# Binder mutants against a DUF2642 protein

The target is the DUF2642 domain-containing protein of Lysinibacillus telephonicus.

Target sequence: MSPYFNETAKNLIGQKITVQTSDKIVQQGILRHVLPQYIVLEIGQVPFFIHTEQIIWLSLDGPNNF

Starting minibinder: DDDDDDYIHRLVFEFPPDLDEQLESILRGVKRAGGSSSARSALRELRRKFRAAKSEEEKFKAINEFIRKLVKSGKYQITFKIRPDN

All structures and changes in binding described here come from computation, not experiment.

## p.Glu56Arg/p.Lys81Glu

This mutant is predicted to impair binding relative to the starting design, which remains the reference, the best design so far. Arg56, in the binder's third helix, turns a glancing contact with target Tyr4 into a hydrogen bond and close packing. Glu81, like the lysine, only grazes target Ile56 and Trp57. Binder Thr79 loses touch with Trp57, which may offset the new bond.

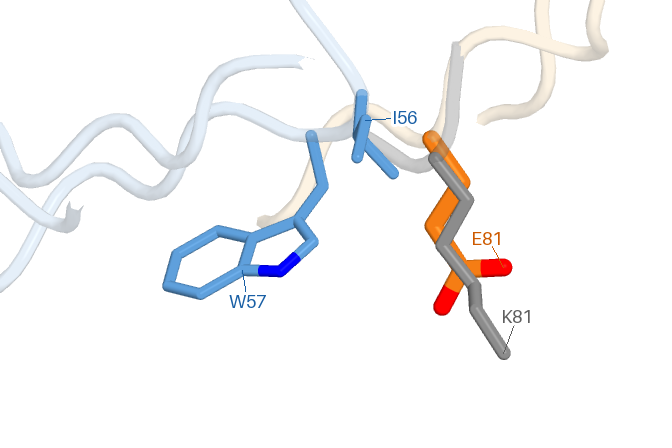
Binder p.Lys81Glu beside target Ile56 and Trp57, with the old side chain gray, the new one orange and target residues blue. Throughout, dashed lines are the polar contacts of just the one model drawn; the text counts only contacts that most of the models share.

## p.Tyr7Phe/p.Phe80Ile

A loss is predicted, and the reference stands. Without its hydroxyl, binder residue 7 no longer rests on target Pro63. Ile80, in the binder's second strand, keeps the phenylalanine's contact with target Thr8 and adds Phe5, Ala9 and Leu58. However, binder Leu19, Ile67 and Thr79 lose contacts with the target, so a closer local fit may come at a wider cost.

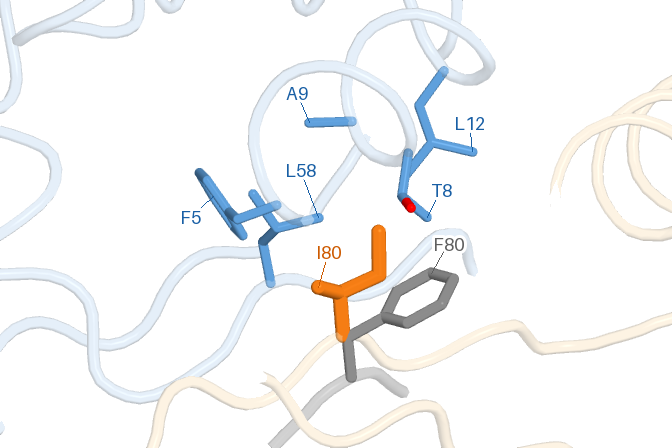
Binder p.Phe80Ile among target Phe5, Thr8, Ala9, Leu12 and Leu58.

## p.Pro17Lys/p.Phe60Leu

These swaps are predicted to diminish binding and are dropped. Binder residue 17 stays on the fringe of the interface. Leu60 still meets Tyr4 and Glu7 on the target's N-terminal helix, but binder Ile67 moves from target Thr8 to Asn11, and Val71 leaves target Leu12. The smaller side chain may seat the binder's third helix less well.

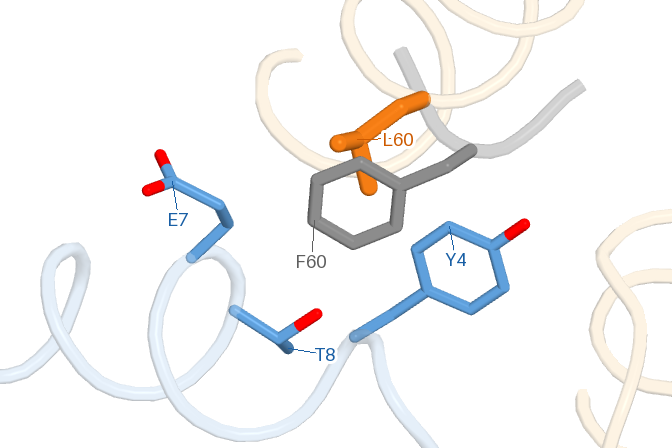
Binder p.Phe60Leu near target Tyr4, Glu7 and Thr8.

## p.Gly74Tyr/p.Ile78Tyr

The predicted loss is large, and neither swap is kept. In the reference, binder Gly74 lies just within reach of target Pro63, while Ile78 lies against target Leu60 and pairs with its backbone. The mutant cannot be placed reliably on the target. Two added rings could crowd this end of the strand pairing, though no structure establishes that.

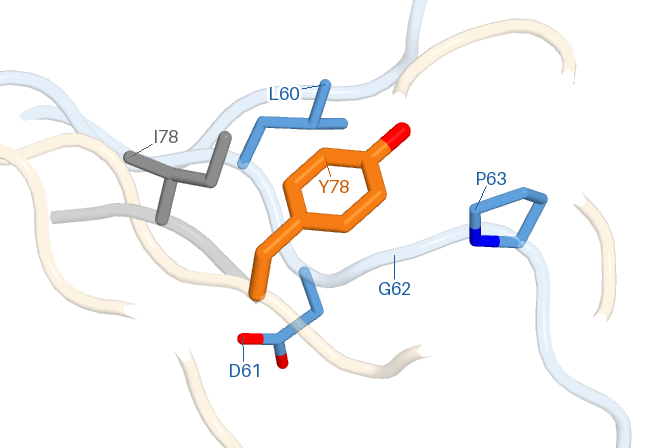
Binder p.Ile78Tyr with target Leu60, Asp61, Gly62 and Pro63.

## p.Ile8Val/p.Arg68Lys

This conservative pair is predicted to be harmless but no better, so the reference is unchanged. Binder residue 8 trades a faint contact with target Pro63 for an equally faint one with target Asn64. Lys68 keeps the positive charge and settles closer to target Asn11 than the arginine does.

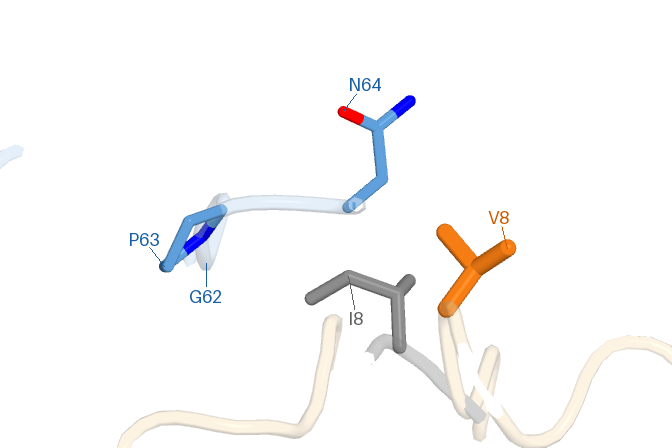
Binder p.Ile8Val near target Gly62, Pro63 and Asn64.

## p.Phe60Ile/p.Ile78Trp

The combination is predicted to be very harmful and is discarded. It removes the binder ring that covers target Tyr4 and Glu7, and puts a bulky indole where Ile78 meets target Leu60. No dependable complex emerges, so either swap could be responsible. As with tyrosine, an aromatic side chain at 78 may be too large.

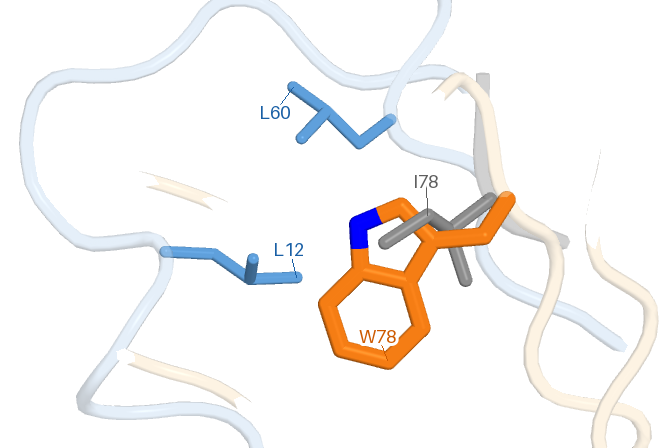
Binder p.Ile78Trp with target Leu12 and Leu60.

## p.Leu19Pro/p.Phe60Leu

This mutant is predicted to impair binding, leaving the reference in place. Pro19 still touches target Tyr4, although proline lacks an amide hydrogen and may strain the binder's first helix. Leu60 keeps Tyr4 but gives up target Glu7. Binder Val71 again separates from target Leu12, as in the earlier mutant with leucine at 60.

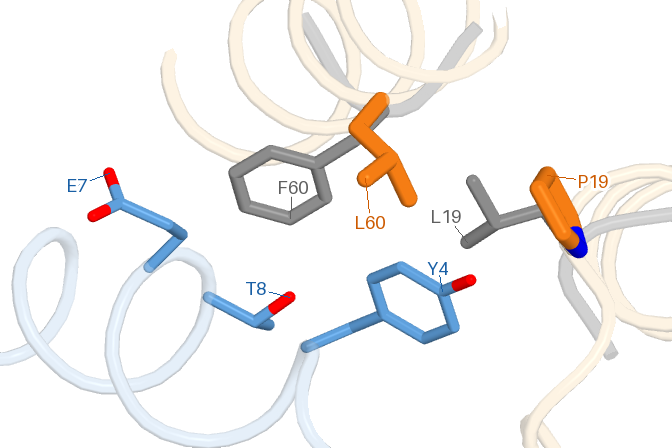
Binder p.Phe60Leu and p.Leu19Pro beside target Tyr4, Glu7 and Thr8.

## p.Glu57Asp/p.Phe80Leu

Together these swaps are predicted to improve binding, and the mutant becomes the reference. Binder Asp57 hydrogen-bonds to target Tyr4, whereas the longer glutamate has no lasting partner. Leu80 preserves the backbone pairing with target Leu58 and extends its side-chain contacts from Thr8 to Phe5 and Ala9.

Leucine may suit this recess between the target's helix and strand better than a rigid ring. Yet isoleucine reaches the same residues in a mutant with a predicted loss, so the difference could lie in side-chain shape or in the accompanying swaps.

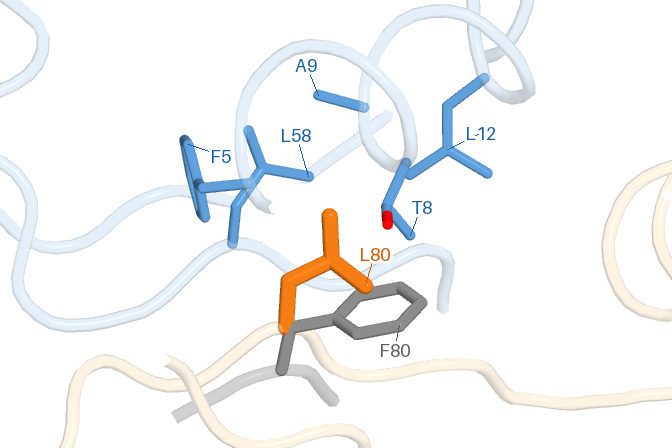
Binder p.Phe80Leu among target Phe5, Thr8, Ala9, Leu12 and Leu58.

## p.Tyr7Glu/p.Lys81Glu

Predicted binding is essentially unchanged, and the swaps are not adopted. Binder Tyr7 has no persistent target contact in the present reference, and neither does its replacement. Glu81 loosens the lysine's contact with target Trp57. Since reversing this charge is tolerated here, p.Glu56Arg becomes the likelier cause of the first mutant's predicted loss, though the backgrounds differ.

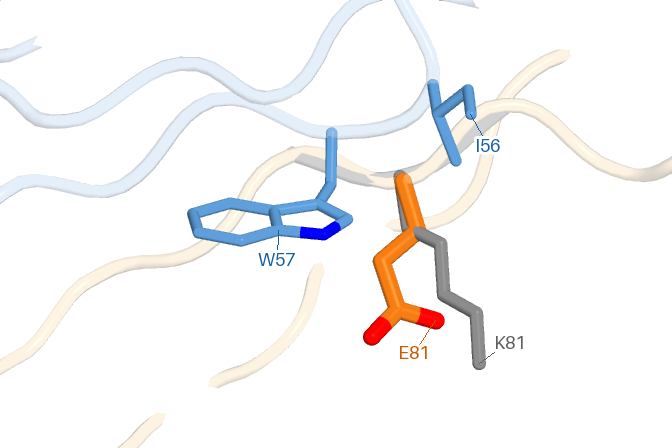
Binder p.Lys81Glu next to target Ile56 and Trp57.

## p.Asn64Asp/p.Arg68His

These swaps are predicted to diminish binding sharply, and the reference holds. Binder Asp64 retains the asparagine's hydrogen bond to target Asn11, and His68 adds its own, so the contacts do not explain the result. Electrostatics might: the pair introduces a negative charge and largely removes a positive one near target Glu7.

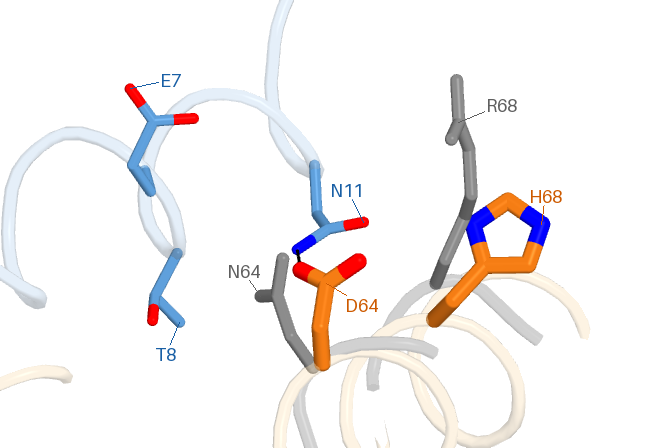
Binder p.Asn64Asp and p.Arg68His with target Glu7, Thr8 and Asn11.

## p.Asn64Gly/p.Ile82Gly

Removing both side chains is predicted to be harmful, and the mutant is set aside. Binder Gly64 loses the hydrogen bond to target Asn11. Gly82 still pairs with the backbone of target Ile56 but no longer reaches Phe5. Either missing contact could matter, as could the flexibility that glycine brings to a helix or the end of a strand.

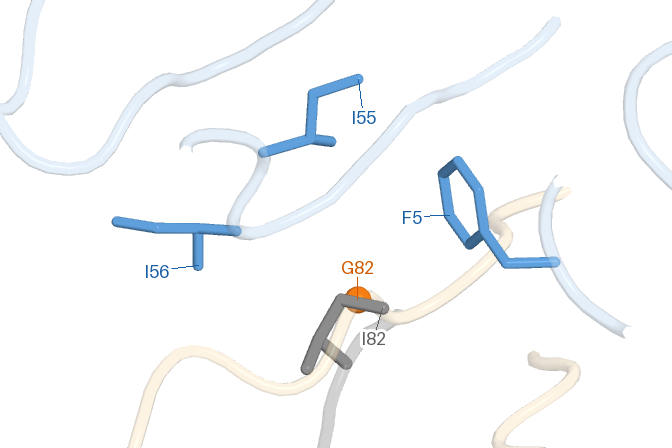
Binder p.Ile82Gly near target Phe5, Ile55 and Ile56.

## p.Val71Leu/p.Gln77His

A large predicted loss leaves the reference as it is. Binder Val71 nestles against target Leu12, Gln15 and Leu60, whereas the longer leucine makes only loose contacts. His77 abandons the glutamine's contact with target Asp61.

The binder also shifts. Its Ile78 loses backbone bonds to target Ser59 and Leu60, while its Leu80 now pairs with target Leu60 and its Ile82 with target Leu58. The strand has slipped in register, perhaps because the extra bulk at 71 does not fit.

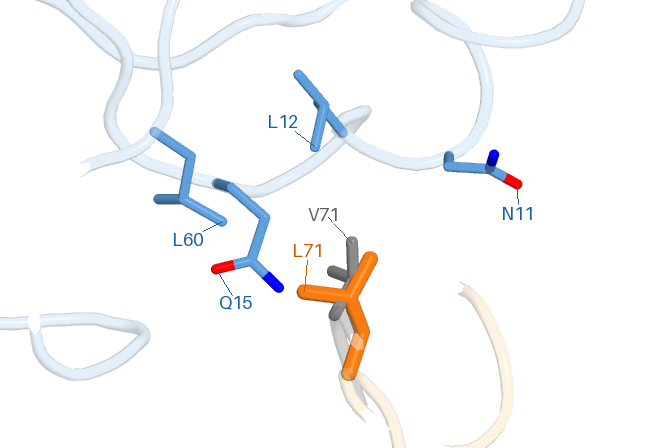
Binder p.Val71Leu with target Asn11, Leu12, Gln15 and Leu60.

## p.Phe60Ile/p.Leu80Tyr

This pair is predicted to impair binding severely and goes no further. The binder's position becomes too uncertain to assign contacts. Tyrosine would bring a ring and a polar hydroxyl to the recess at target Phe5, Thr8 and Ala9. However, the earlier mutant with isoleucine at binder position 60 also has no reliable placement, so Tyr80 cannot be singled out.

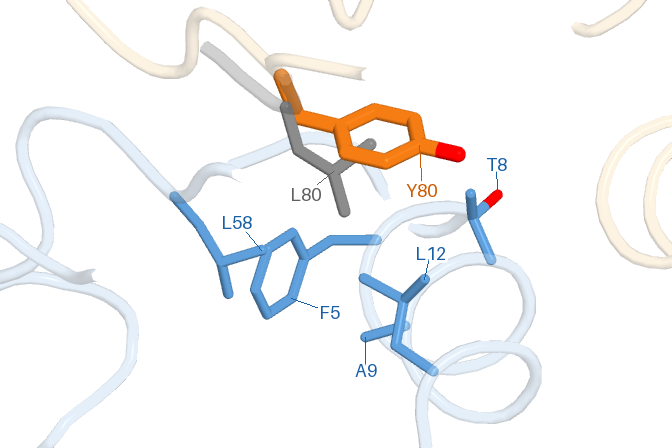
Binder p.Leu80Tyr among target Phe5, Thr8, Ala9, Leu12 and Leu58.

## p.Gln22Leu/p.Ile82Asn

The mutant is predicted to boost binding and takes over as the reference. Leu22, in the binder's first helix, gives target Tyr4 a hydrophobic neighbor where glutamine makes no consistent contact. Binder Leu19 rejoins that ring and Pro16 bonds through its backbone to target Ser2, although Asp57 loses its bond to Tyr4.

Binder Asn82 keeps the isoleucine's contact with target Phe5 and its pairing with Ile56, while the amide adds hydrogen bonds to the backbone of target Thr52 and Ile55. Neither isoleucine nor glycine has a side chain that can do this. Both swaps plausibly contribute, but their effects are not separated.

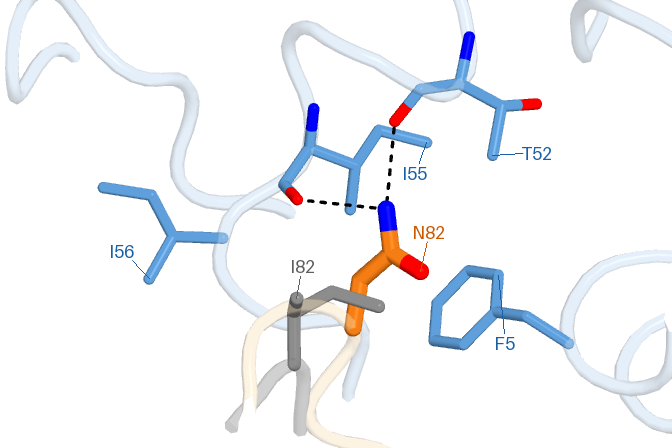
Binder p.Ile82Asn with target Phe5, Thr52, Ile55 and Ile56.

## p.Asp6Gly/p.Ala62Val

These swaps are predicted to be helpful, and both pass into the new reference. Neither binder position holds a target contact before or after, and some contacts with target Asn11 and Leu60 are lost elsewhere, so the interface offers no explanation. Valine might firm up the binder's core, or glycine might ease repulsion within its acidic tail.

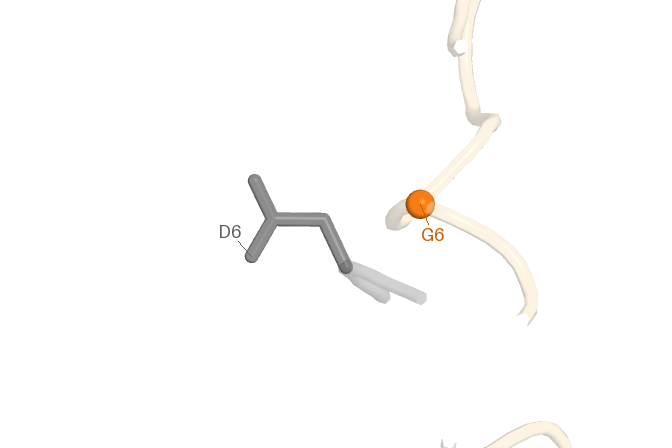
Binder p.Asp6Gly, with the old binder laid onto the new pose and no target residue near enough to draw.

## p.Leu19Phe/p.Asn64Asp

The result is a predicted loss, and the reference is retained. Binder Phe19 still contacts target Tyr4, but Leu22 loses that ring and Pro16 loses its bond to target Ser2, possibly through crowding. Binder Asp64 again keeps the bond to target Asn11. Both mutants with aspartate here fare poorly, which is consistent with a penalty for negative charge near target Glu7.

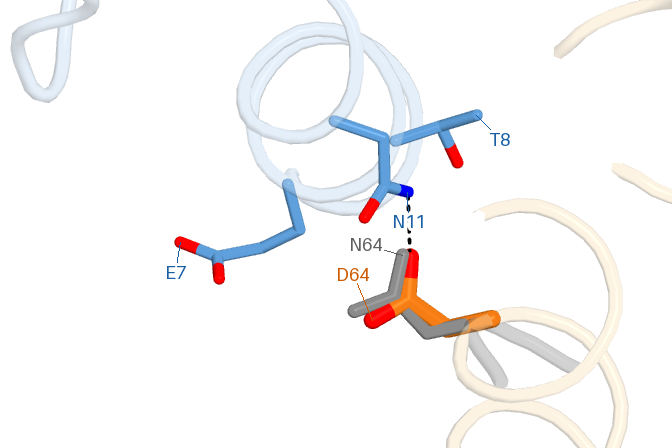
Binder p.Asn64Asp beside target Glu7, Thr8 and Asn11.

## p.Pro16Ser/p.Phe60Leu

Binding is predicted to diminish greatly, so neither swap is retained. Binder Ser16 keeps the backbone bond to target Ser2 but may leave its loop more mobile. Phe60 in this reference spans target Tyr4, Glu7 and Thr8, and leucine misses Thr8. Every mutant that replaces this phenylalanine carries a predicted loss, suggesting that its broad face matters, though it is never changed alone.

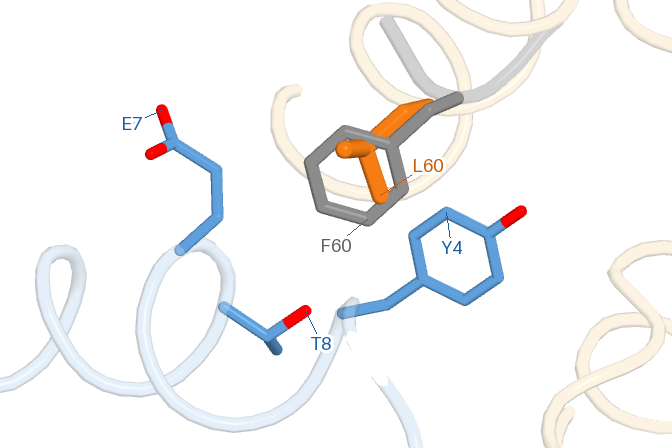
Binder p.Phe60Leu against target Tyr4, Glu7 and Thr8.

## p.Leu19Met/p.Lys81Arg

This mutant is predicted to leave binding about the same and does not displace the reference. Flexible Met19 maintains the binder's contact with target Tyr4, and Arg81 lies closer to target Trp57 than lysine does, while binder Thr79 loses it. The contacts of binder Pro16 with target Ser2 and Leu22 with target Tyr4 also lapse, so their loss with Phe19 need not explain that mutant's outcome.

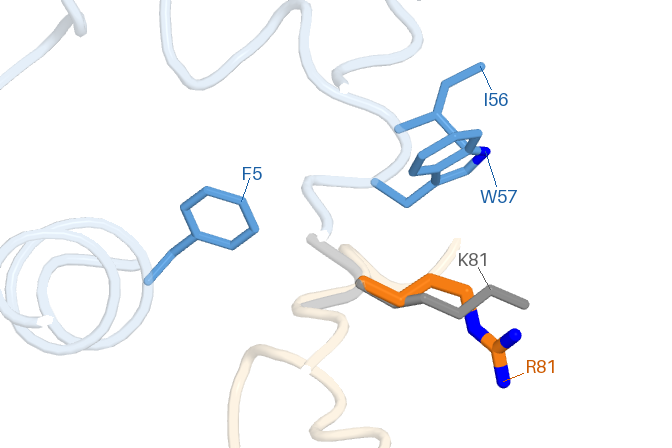
Binder p.Lys81Arg with target Phe5, Ile56 and Trp57.

## The resulting design

The best design carries p.Asp6Gly/p.Gln22Leu/p.Glu57Asp/p.Ala62Val/p.Phe80Leu/p.Ile82Asn. It is predicted to bind far better than the starting design, and its interface is modelled with confidence.

Final sequence: DDDDDGYIHRLVFEFPPDLDELLESILRGVKRAGGSSSARSALRELRRKFRAAKSEDEKFKVINEFIRKLVKSGKYQITLKNRPDN

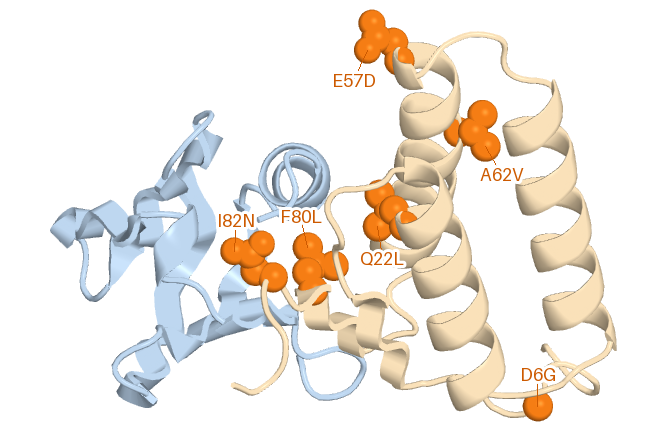
The whole final complex, with the target pale blue, the binder pale orange and side chains that differ from the start as orange spheres.

## What the predictions favor

The predictions favor a binder that covers the target's N-terminal helix while pairing with its strand from Ile56 to Leu60. Because swaps come in pairs, preferences at single positions remain inferences.

On the helix, target Tyr4 is best served by a hydrophobic cluster of binder Phe15, Leu19, Leu22 and Phe60, with methionine tolerated at 19. Further along, the favored arrangement has binder Ile67 against target Thr8, a neutral amide at 64 bonding to target Asn11, a long basic side chain at 68, and a compact valine at 71 against target Leu12.

On the strand, binder residues 78, 80 and 82 pair with the backbones of target Leu60, Leu58 and Ile56, while binder Thr79 meets target Trp57 and Ser59. The favored side chains are isoleucine at 78, leucine at 80 for the recess at target Phe5, Thr8 and Ala9, and asparagine at 82 for the target backbone at Thr52 and Ile55. Binder position 81 appears permissive.

The predictions argue against replacing binder Phe60 with leucine or isoleucine, placing large rings at 78, using aspartate at 64, or stripping 64 and 82 to glycine. With less evidence, they also disfavor proline or phenylalanine at 19, tyrosine at 80, and the p.Val71Leu/p.Gln77His combination, which moves the strand out of register.